The binder covers a face of the β-sheet of NapD, a chaperone from Rhodocyclales. This surface is largely hydrophobic, with charged edges and an acidic C-terminal tail alongside. Nothing here has been made or tested in a lab: structures and binding effects are all predicted.

Target sequence: MEEVHEEIHIAGILVQVRPEHAATVSRQVAAMPNAEVCAQGEGGKLVVVCESEGADAMLALLAAIRELPGVANVALVYQHAESRSAMEEEISDEADSTRVL

Starting 92-residue minibinder: GAEEEEERRRARRRKRRIIRKLIAQLLKILLELMDEIRNGRRLGGSLSPEIFSRMQRALLHVFSKLARVSGREDDDDDEVLENVMKRIAIFQ

The two are predicted to dock like this:
Amino acid sequence: MEEVHEEIHIAGILVQVRPEHAATVSRQVAAMPNAEVCAQGEGGKLVVVCESEGADAMLALLAAIRELPGVANVALVYQHAESRSAMEEEISDEADSTRVL
Amino acid sequence: GAEEEEERRRARRRKRRIIRKLIAQLLKILLELMDEIRNGRRLGGSLSPEIFSRMQRALLHVFSKLARVSGREDDDDDEVLENVMKRIAIFQ
């Protein structure tokens, strides 16, 4: 069976947590595979970046975050998807900064 | 050579890693904007047009970098920004 080509999804997520739960939810999200807590704002807001193979896996990850106790809202703010091969592309020309232009 | 193989490995991680960092930067700017809007309302004023314009330009700069890295340089960054702002408004 040949591996089917999948898209890699990377998404920026805002999570609203009841402020008293923010530390616990942050630890729980950080323990999830493919999720990283990148910043915390006032009033229990978390910035989370998620990565998945395929759109269904991303939806499942967001649903899991929504189910955490203390989470009041989850918003997918920005999502980027490319084929796995494109995401793992060589960037030797970009390493020399020629694409700046 | 071994150096070329290592360079290729770094390059692959760099695109995926670069995109993650750019998306994180985007949301951090949005978080600051949301905080500025909330603080302005609490202090009885409104968000300064100058602060808003500066943050909007910072957001468009990140979108431009995302477009270049992904090869979508002719996407409408203003439309992308508009959609992101709509999602933020609903969230607040």

The binder's second helix lies across the sheet, supported by its third and fourth helices. Below, target residues are always marked as target or NapD, and all others belong to the binder.

## Trial 1: Ala11 and Arg87

For the variant with Ala11 to Ile and Arg87 to Glu, predicted affinity holds steady. Ile11, in a loop, finds a contact with target Glu88, while Glu87 in helix 4 gives up arginine's hydrogen bond to the backbone of target Leu76. The effects may be small or may cancel.

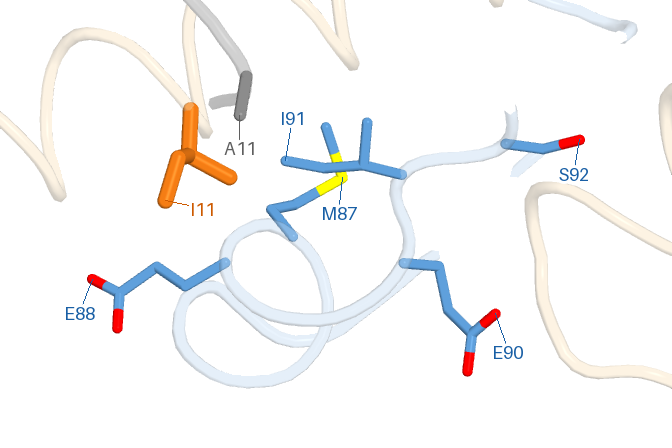
Ala11 to Ile, with the old side chain gray, the new one orange, and target residues including Glu88 and Ile91 blue. These views use one predicted model apiece and draw its polar contacts as dashes; some don't hold up in repeat predictions, and the text doesn't count them.

## Trial 2: Arg8 and Ile23

With Arg8 to Met and Ile23 to Thr, modelled binding stays put. Position 8, in helix 1, has no lasting contact either way. Ile23 in helix 2 rests against target Ile10 and Tyr78, which the smaller threonine only grazes, at no evident cost.

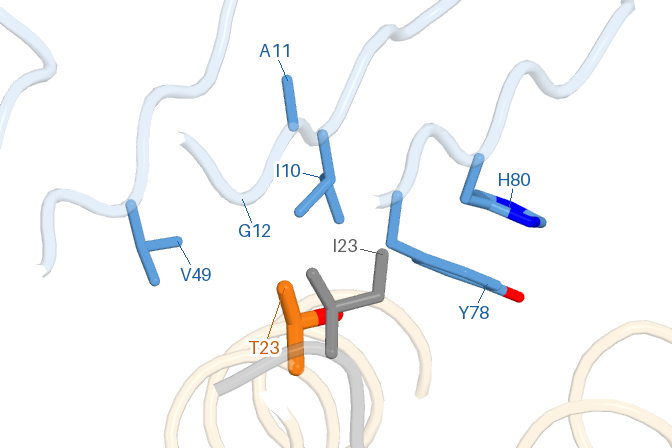
Ile23 to Thr near target Ile10, Val49 and Tyr78.

## Trial 3: Arg8 and Glu73

The short version for Arg8 to Phe with Glu73 to Leu: no predicted change. Neither the helix 1 position nor the loop position engages NapD, before or after.

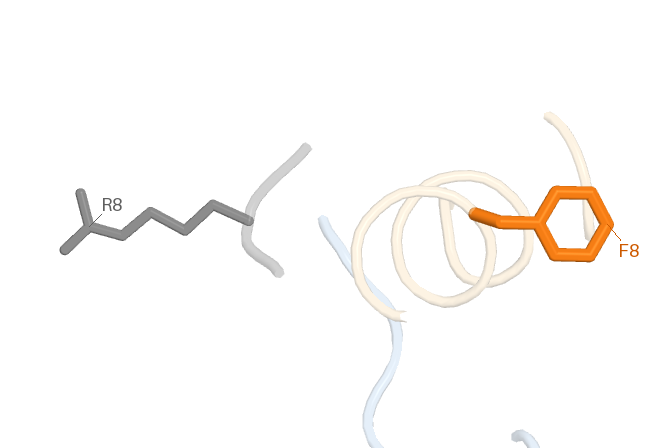
Arg8 to Phe, with the old binder overlaid on the new pose and no target residue close enough to draw.

## Trial 4: Arg8 and Arg68

Computed for Arg8 to Ala with Arg68 to Val: unaltered binding. Arg68 in helix 3, like Arg8, has no stable partner on NapD, and neither replacement finds one.

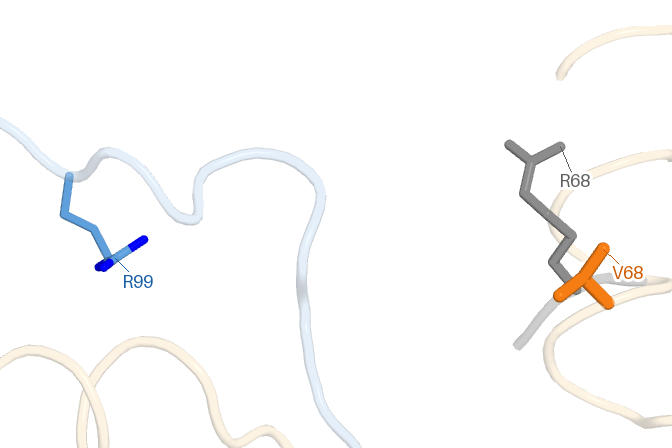
Arg68 to Val, shown with target Arg99.

## Trial 5: Met34 and Ile88

For the variant with Met34 to Trp and Ile88 to Tyr, predicted affinity declines. Met34 in helix 2 lies against target Leu14 and Lys45, and tryptophan holds neither contact. In helix 4, position 88 switches from target Val77 to Leu14. Bulky rings may fit this corner poorly, though either mutation could be responsible.

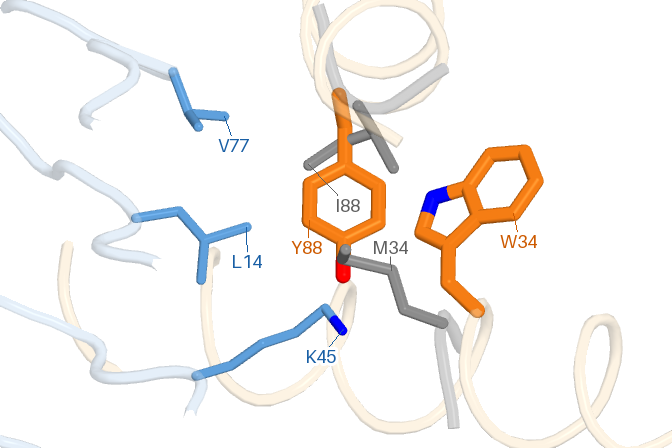
Ile88 to Tyr and Met34 to Trp around target Leu14, Lys45 and Val77.

## Trial 6: Arg68 and Arg87

With Arg68 to Gln and Arg87 to Met, predicted binding stays where it is. The pose shifts, with Gln68 still out of contact. Met87 cannot keep the hydrogen bond to target Leu76, but sits against target Val77 and Leu101, which may compensate.

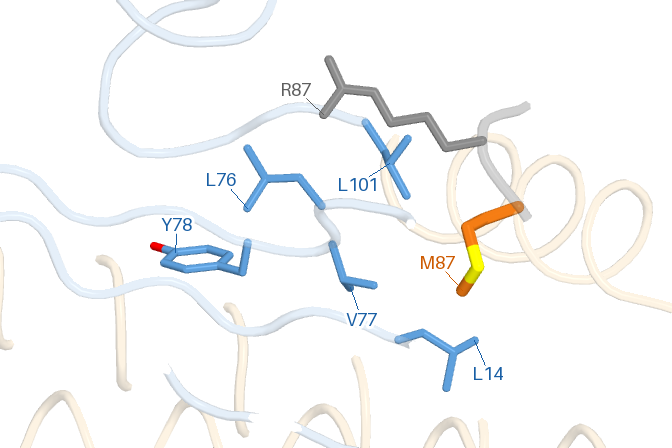
Arg87 to Met near target Leu76, Val77 and Leu101.

## Trial 7: Arg10 and Leu27

In short, the design with Arg10 to Gly and Leu27 to Met is predicted to bind better. Met27, midway along helix 2, covers the same residues as leucine: target Gly12, Ile13, Val47 and Val77. Its flexible chain may suit the hollow left by the target's glycine.

Gly10 replaces a helix 1 arginine that makes no lasting contact, and itself only brushes target Ser92. Nearby, however, new backbone hydrogen bonds join Ala11 to target Asp93 and Lys15 to target Met87. Glycine plausibly loosens the helix so that this stretch can pair with NapD's tail. Neither mutation is tested alone, and both carry forward as the best design so far.

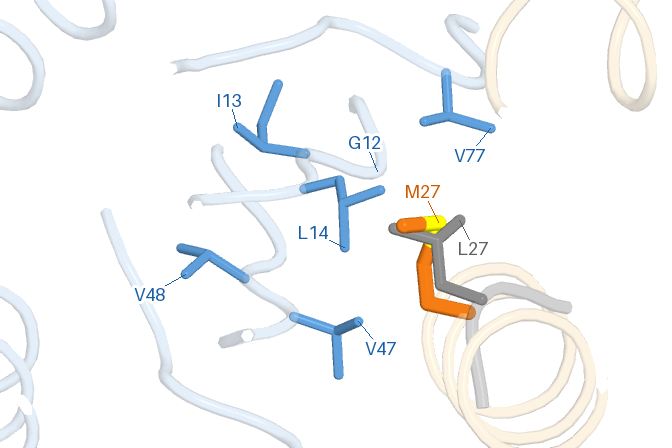
Leu27 to Met among target Gly12, Ile13, Val47 and Val77.

## Trial 8: Arg14 and Met27

Computed for Arg14 to His with Met27 to Gln: much weaker binding. Position 14, in a short strand, trades its salt bridge with target Glu88 for a hydrogen bond to that residue's backbone. Gln27 hydrogen bonds to the backbone of target Ile13 and Val48, but this may not repay burying an amide among hydrophobic groups. Contacts with target Asp93 also disappear.

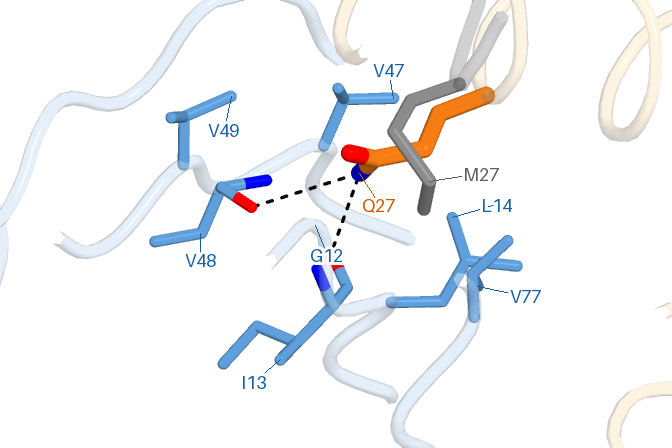
Met27 to Gln near target Gly12, Ile13 and Val48.

## Trial 9: Ile18 and Arg20

For the variant with Ile18 to Met and Arg20 to His, both in helix 2, expected affinity is about the same. Met18 keeps target Ile91 but lets go of target Asp93. His20 replaces a salt bridge to target Glu51 with hydrogen bonds to target Glu36 and Glu51, apparently an adequate match for this acidic edge.

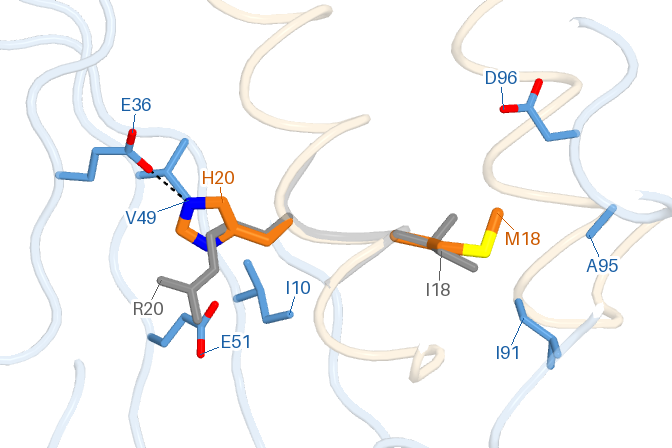
Arg20 to His and Ile18 to Met, with target Glu36, Glu51 and Ile91.

## Trial 10: Lys15 and Leu66

With Lys15 to Ser and Leu66 to Lys, predicted binding goes down sharply. Lys15, early in helix 2, forms a salt bridge with target Glu82 and lies along target Met87 and Ile91. Serine loses these contacts, and backbone pairing with the tail unravels. In helix 3, Lys66 hydrogen bonds to target Tyr78 and meets target His80, but puts a charge where leucine covered the tyrosine ring. Either change could be costly.

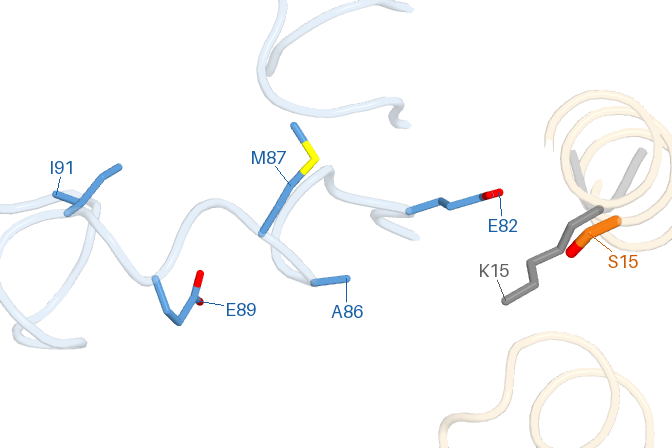
Lys15 to Ser near target Glu82, Met87 and Ile91.

## Trial 11: Arg72 and Arg87

The short version for Arg72 to His with Arg87 to Lys: no difference expected. Loop position 72 has no steady contact in either design. Lys87 still leans on target Val77, and its hydrogen bond simply moves from that residue's backbone to that of target Leu76.

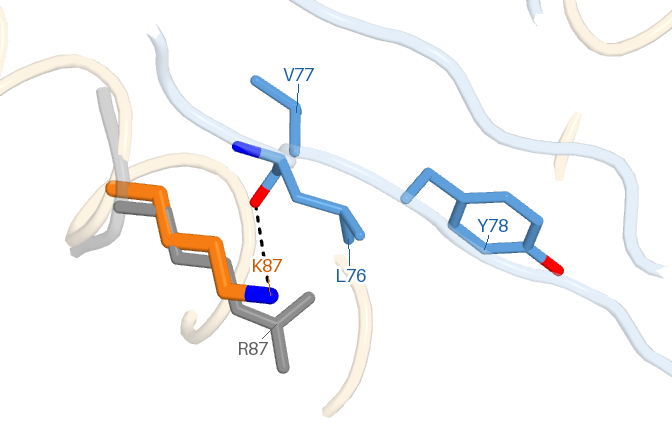
Arg87 to Lys beside target Leu76, Val77 and Tyr78.

## Trial 12: Ile19 and Leu26

Computed for Ile19 to Leu with Leu26 to Asp, both in helix 2: far weaker binding. Leu19 retains contact with target Ile10, His80 and Met87. Asp26 still touches target Tyr78 and adds a hydrogen bond to it, but Val80 loses that ring and Ile88 loses target Val77. Aspartate is the likelier cause, since stripping water from a carboxylate is expensive.

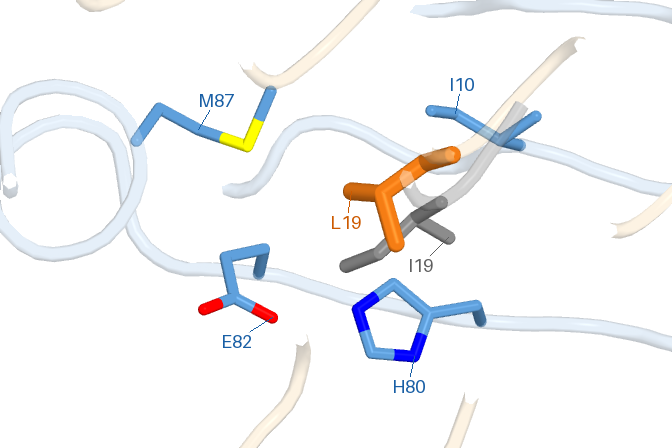
Ile19 to Leu among target Ile10, His80 and Met87.

## Trial 13: Met34 and Ile90

For the variant with Met34 to Leu and Ile90 to Pro, predicted affinity improves. Leu34 meets target Leu14 and Lys45 just as methionine does. Position 90, at the end of helix 4, goes from no lasting contact to skimming target Asn73, and Arg38 picks up a salt bridge with target Glu42. Leucine may fill the site with less loss of flexibility, but the contacts do not settle the cause. Both mutations join the best design so far.

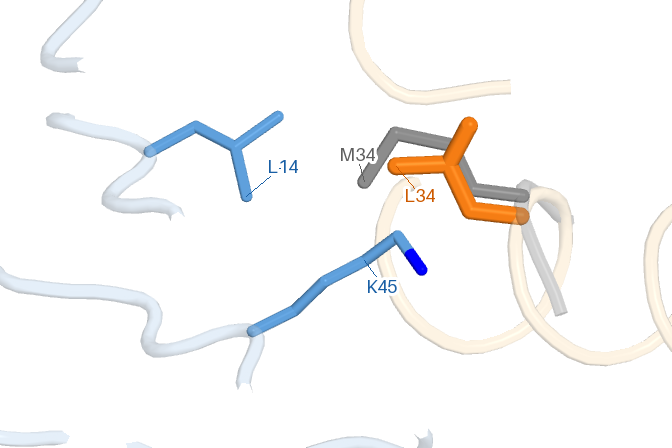
Met34 to Leu beside target Leu14 and Lys45.

## Trial 14: Leu31 and Leu34

With Leu31 to Thr and Leu34 to Tyr, modelled binding drops steeply. Leu31 in helix 2 spans target Ala39, Gln40, Gly41, Lys45 and Val47, whereas threonine reaches only the valine. Tyr34 keeps target Lys45 but loses target Leu14. Together with the earlier tryptophan, this suggests that rings fit position 34 badly, though the loss at 31 could matter as much.

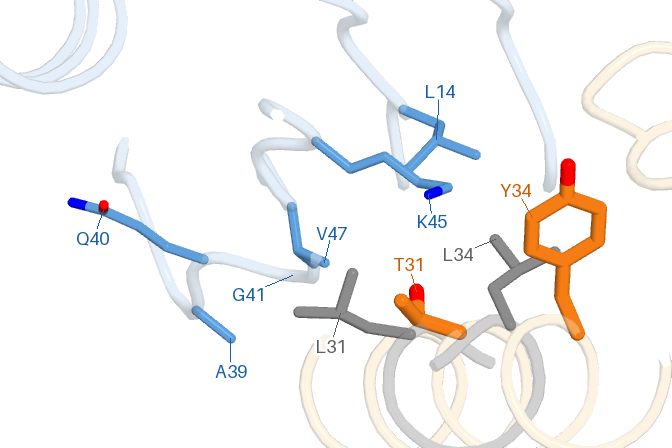
Leu31 to Thr and Leu34 to Tyr near target Leu14, Lys45 and Val47.

## Trial 15: Asn39 and Arg87

In short, Asn39 to Arg with Arg87 to Lys is expected to leave binding unchanged. Arg39, at the end of helix 2, turns a glancing contact with target Glu42 into a salt bridge, perhaps too exposed to water to add much. Lys87 again bonds to the backbone of target Leu76.

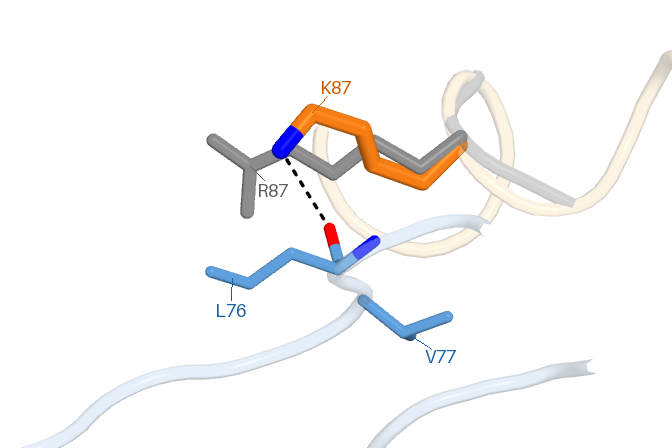
Arg87 to Lys with target Leu76 and Val77.

## Trial 16: Ala58 and Leu66

Computed for Ala58 to Arg with Leu66 to Ile: essentially unaltered binding. Position 58 in helix 3 stays off the interface, and Ile66 preserves the hydrophobic contact with target Tyr78. Some tail contacts are lost and others gained.

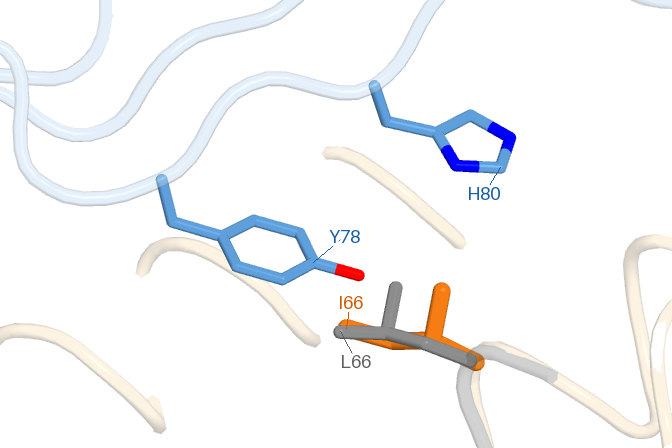
Leu66 to Ile beside target Tyr78 and His80.

## Trial 17: Asn39 and Leu66

For the variant combining Asn39 to Arg and Leu66 to Ile, predicted affinity holds level. Arg39 again pairs with target Glu42 and Ile66 stays on target Tyr78. Some hydrogen bonds to the tail drop out, so they do not all seem essential.

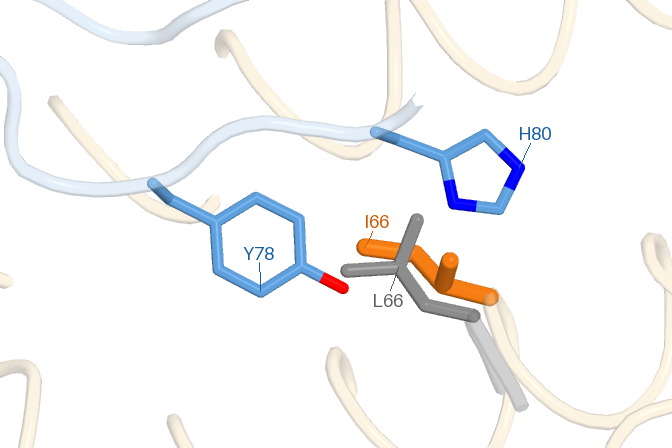
Leu66 to Ile, shown with target Tyr78 and His80.

## Trial 18: Ala11 and Asn39

With Ala11 to Gly and Asn39 to Arg, expected binding stays put. Gly11 keeps the bond to target Asp93, which needs only backbone atoms. Arg39 and Arg42 both gain salt bridges to target Glu42, with no evident benefit.

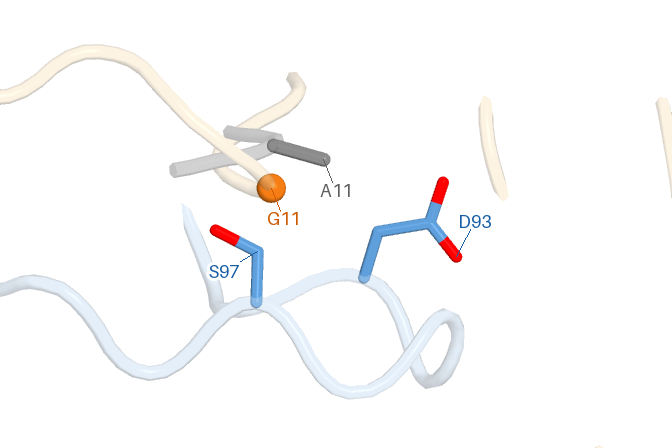
Ala11 to Gly near target Asp93 and Ser97.

## Trial 19: Lys21 and Val69

The short version for Lys21 to Asp with Val69 to Ala: no change predicted. Asp21 in helix 2 forfeits salt bridges to target Asp93 and Asp96, which therefore look dispensable. Position 69 in helix 3 only brushes target Ile91 with either side chain.

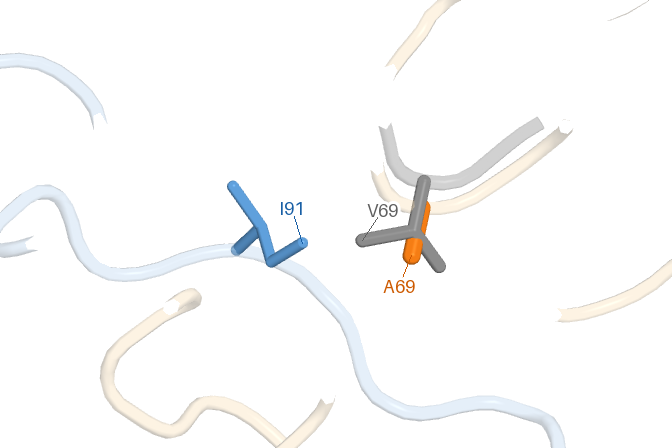
Val69 to Ala near target Ile91.

## What NapD wants from a binder

The best design overall comes from trial 13. It carries Arg10 to Gly, Leu27 to Met, Met34 to Leu and Ile90 to Pro, and is predicted to bind better than the start.

Final sequence: GAEEEEERRGARRRKRRIIRKLIAQLMKILLELLDEIRNGRRLGGSLSPEIFSRMQRALLHVFSKLARVSGREDDDDDEVLENVMKRIAPFQ

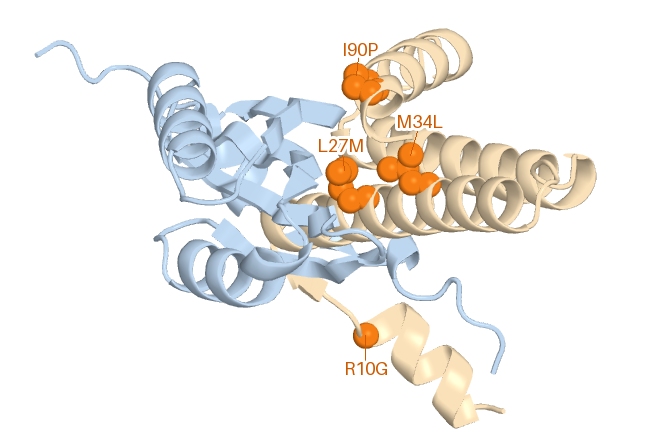
The final complex, with NapD pale blue, the binder pale orange and the mutated side chains as orange spheres.

The predictions favor an aliphatic stripe along helix 2: Ile19 on target Ile10, Leu26 on target Tyr78, Met27 over target Gly12, Leu31 on target Val47 and Leu34 on target Leu14. Leucine or isoleucine at 66, with Ile88 and Phe91, extends this hydrophobic cover. They also favor backbone pairing between residues 11 to 16 and NapD's tail, which appears in designs carrying Gly10, with Lys15 reaching target Glu82.

Because the mutations come in pairs, blame is inferred. Still, the predictions argue against polar or charged side chains at 26, 27 and 66, short ones at 15 and 31, and aromatic rings at 34 and possibly 88. Position 87 is tolerant, and extra salt bridges to target Glu42 bring no predicted gain. On this surface, keeping a close hydrophobic fit appears to count for more than adding side-chain hydrogen bonds.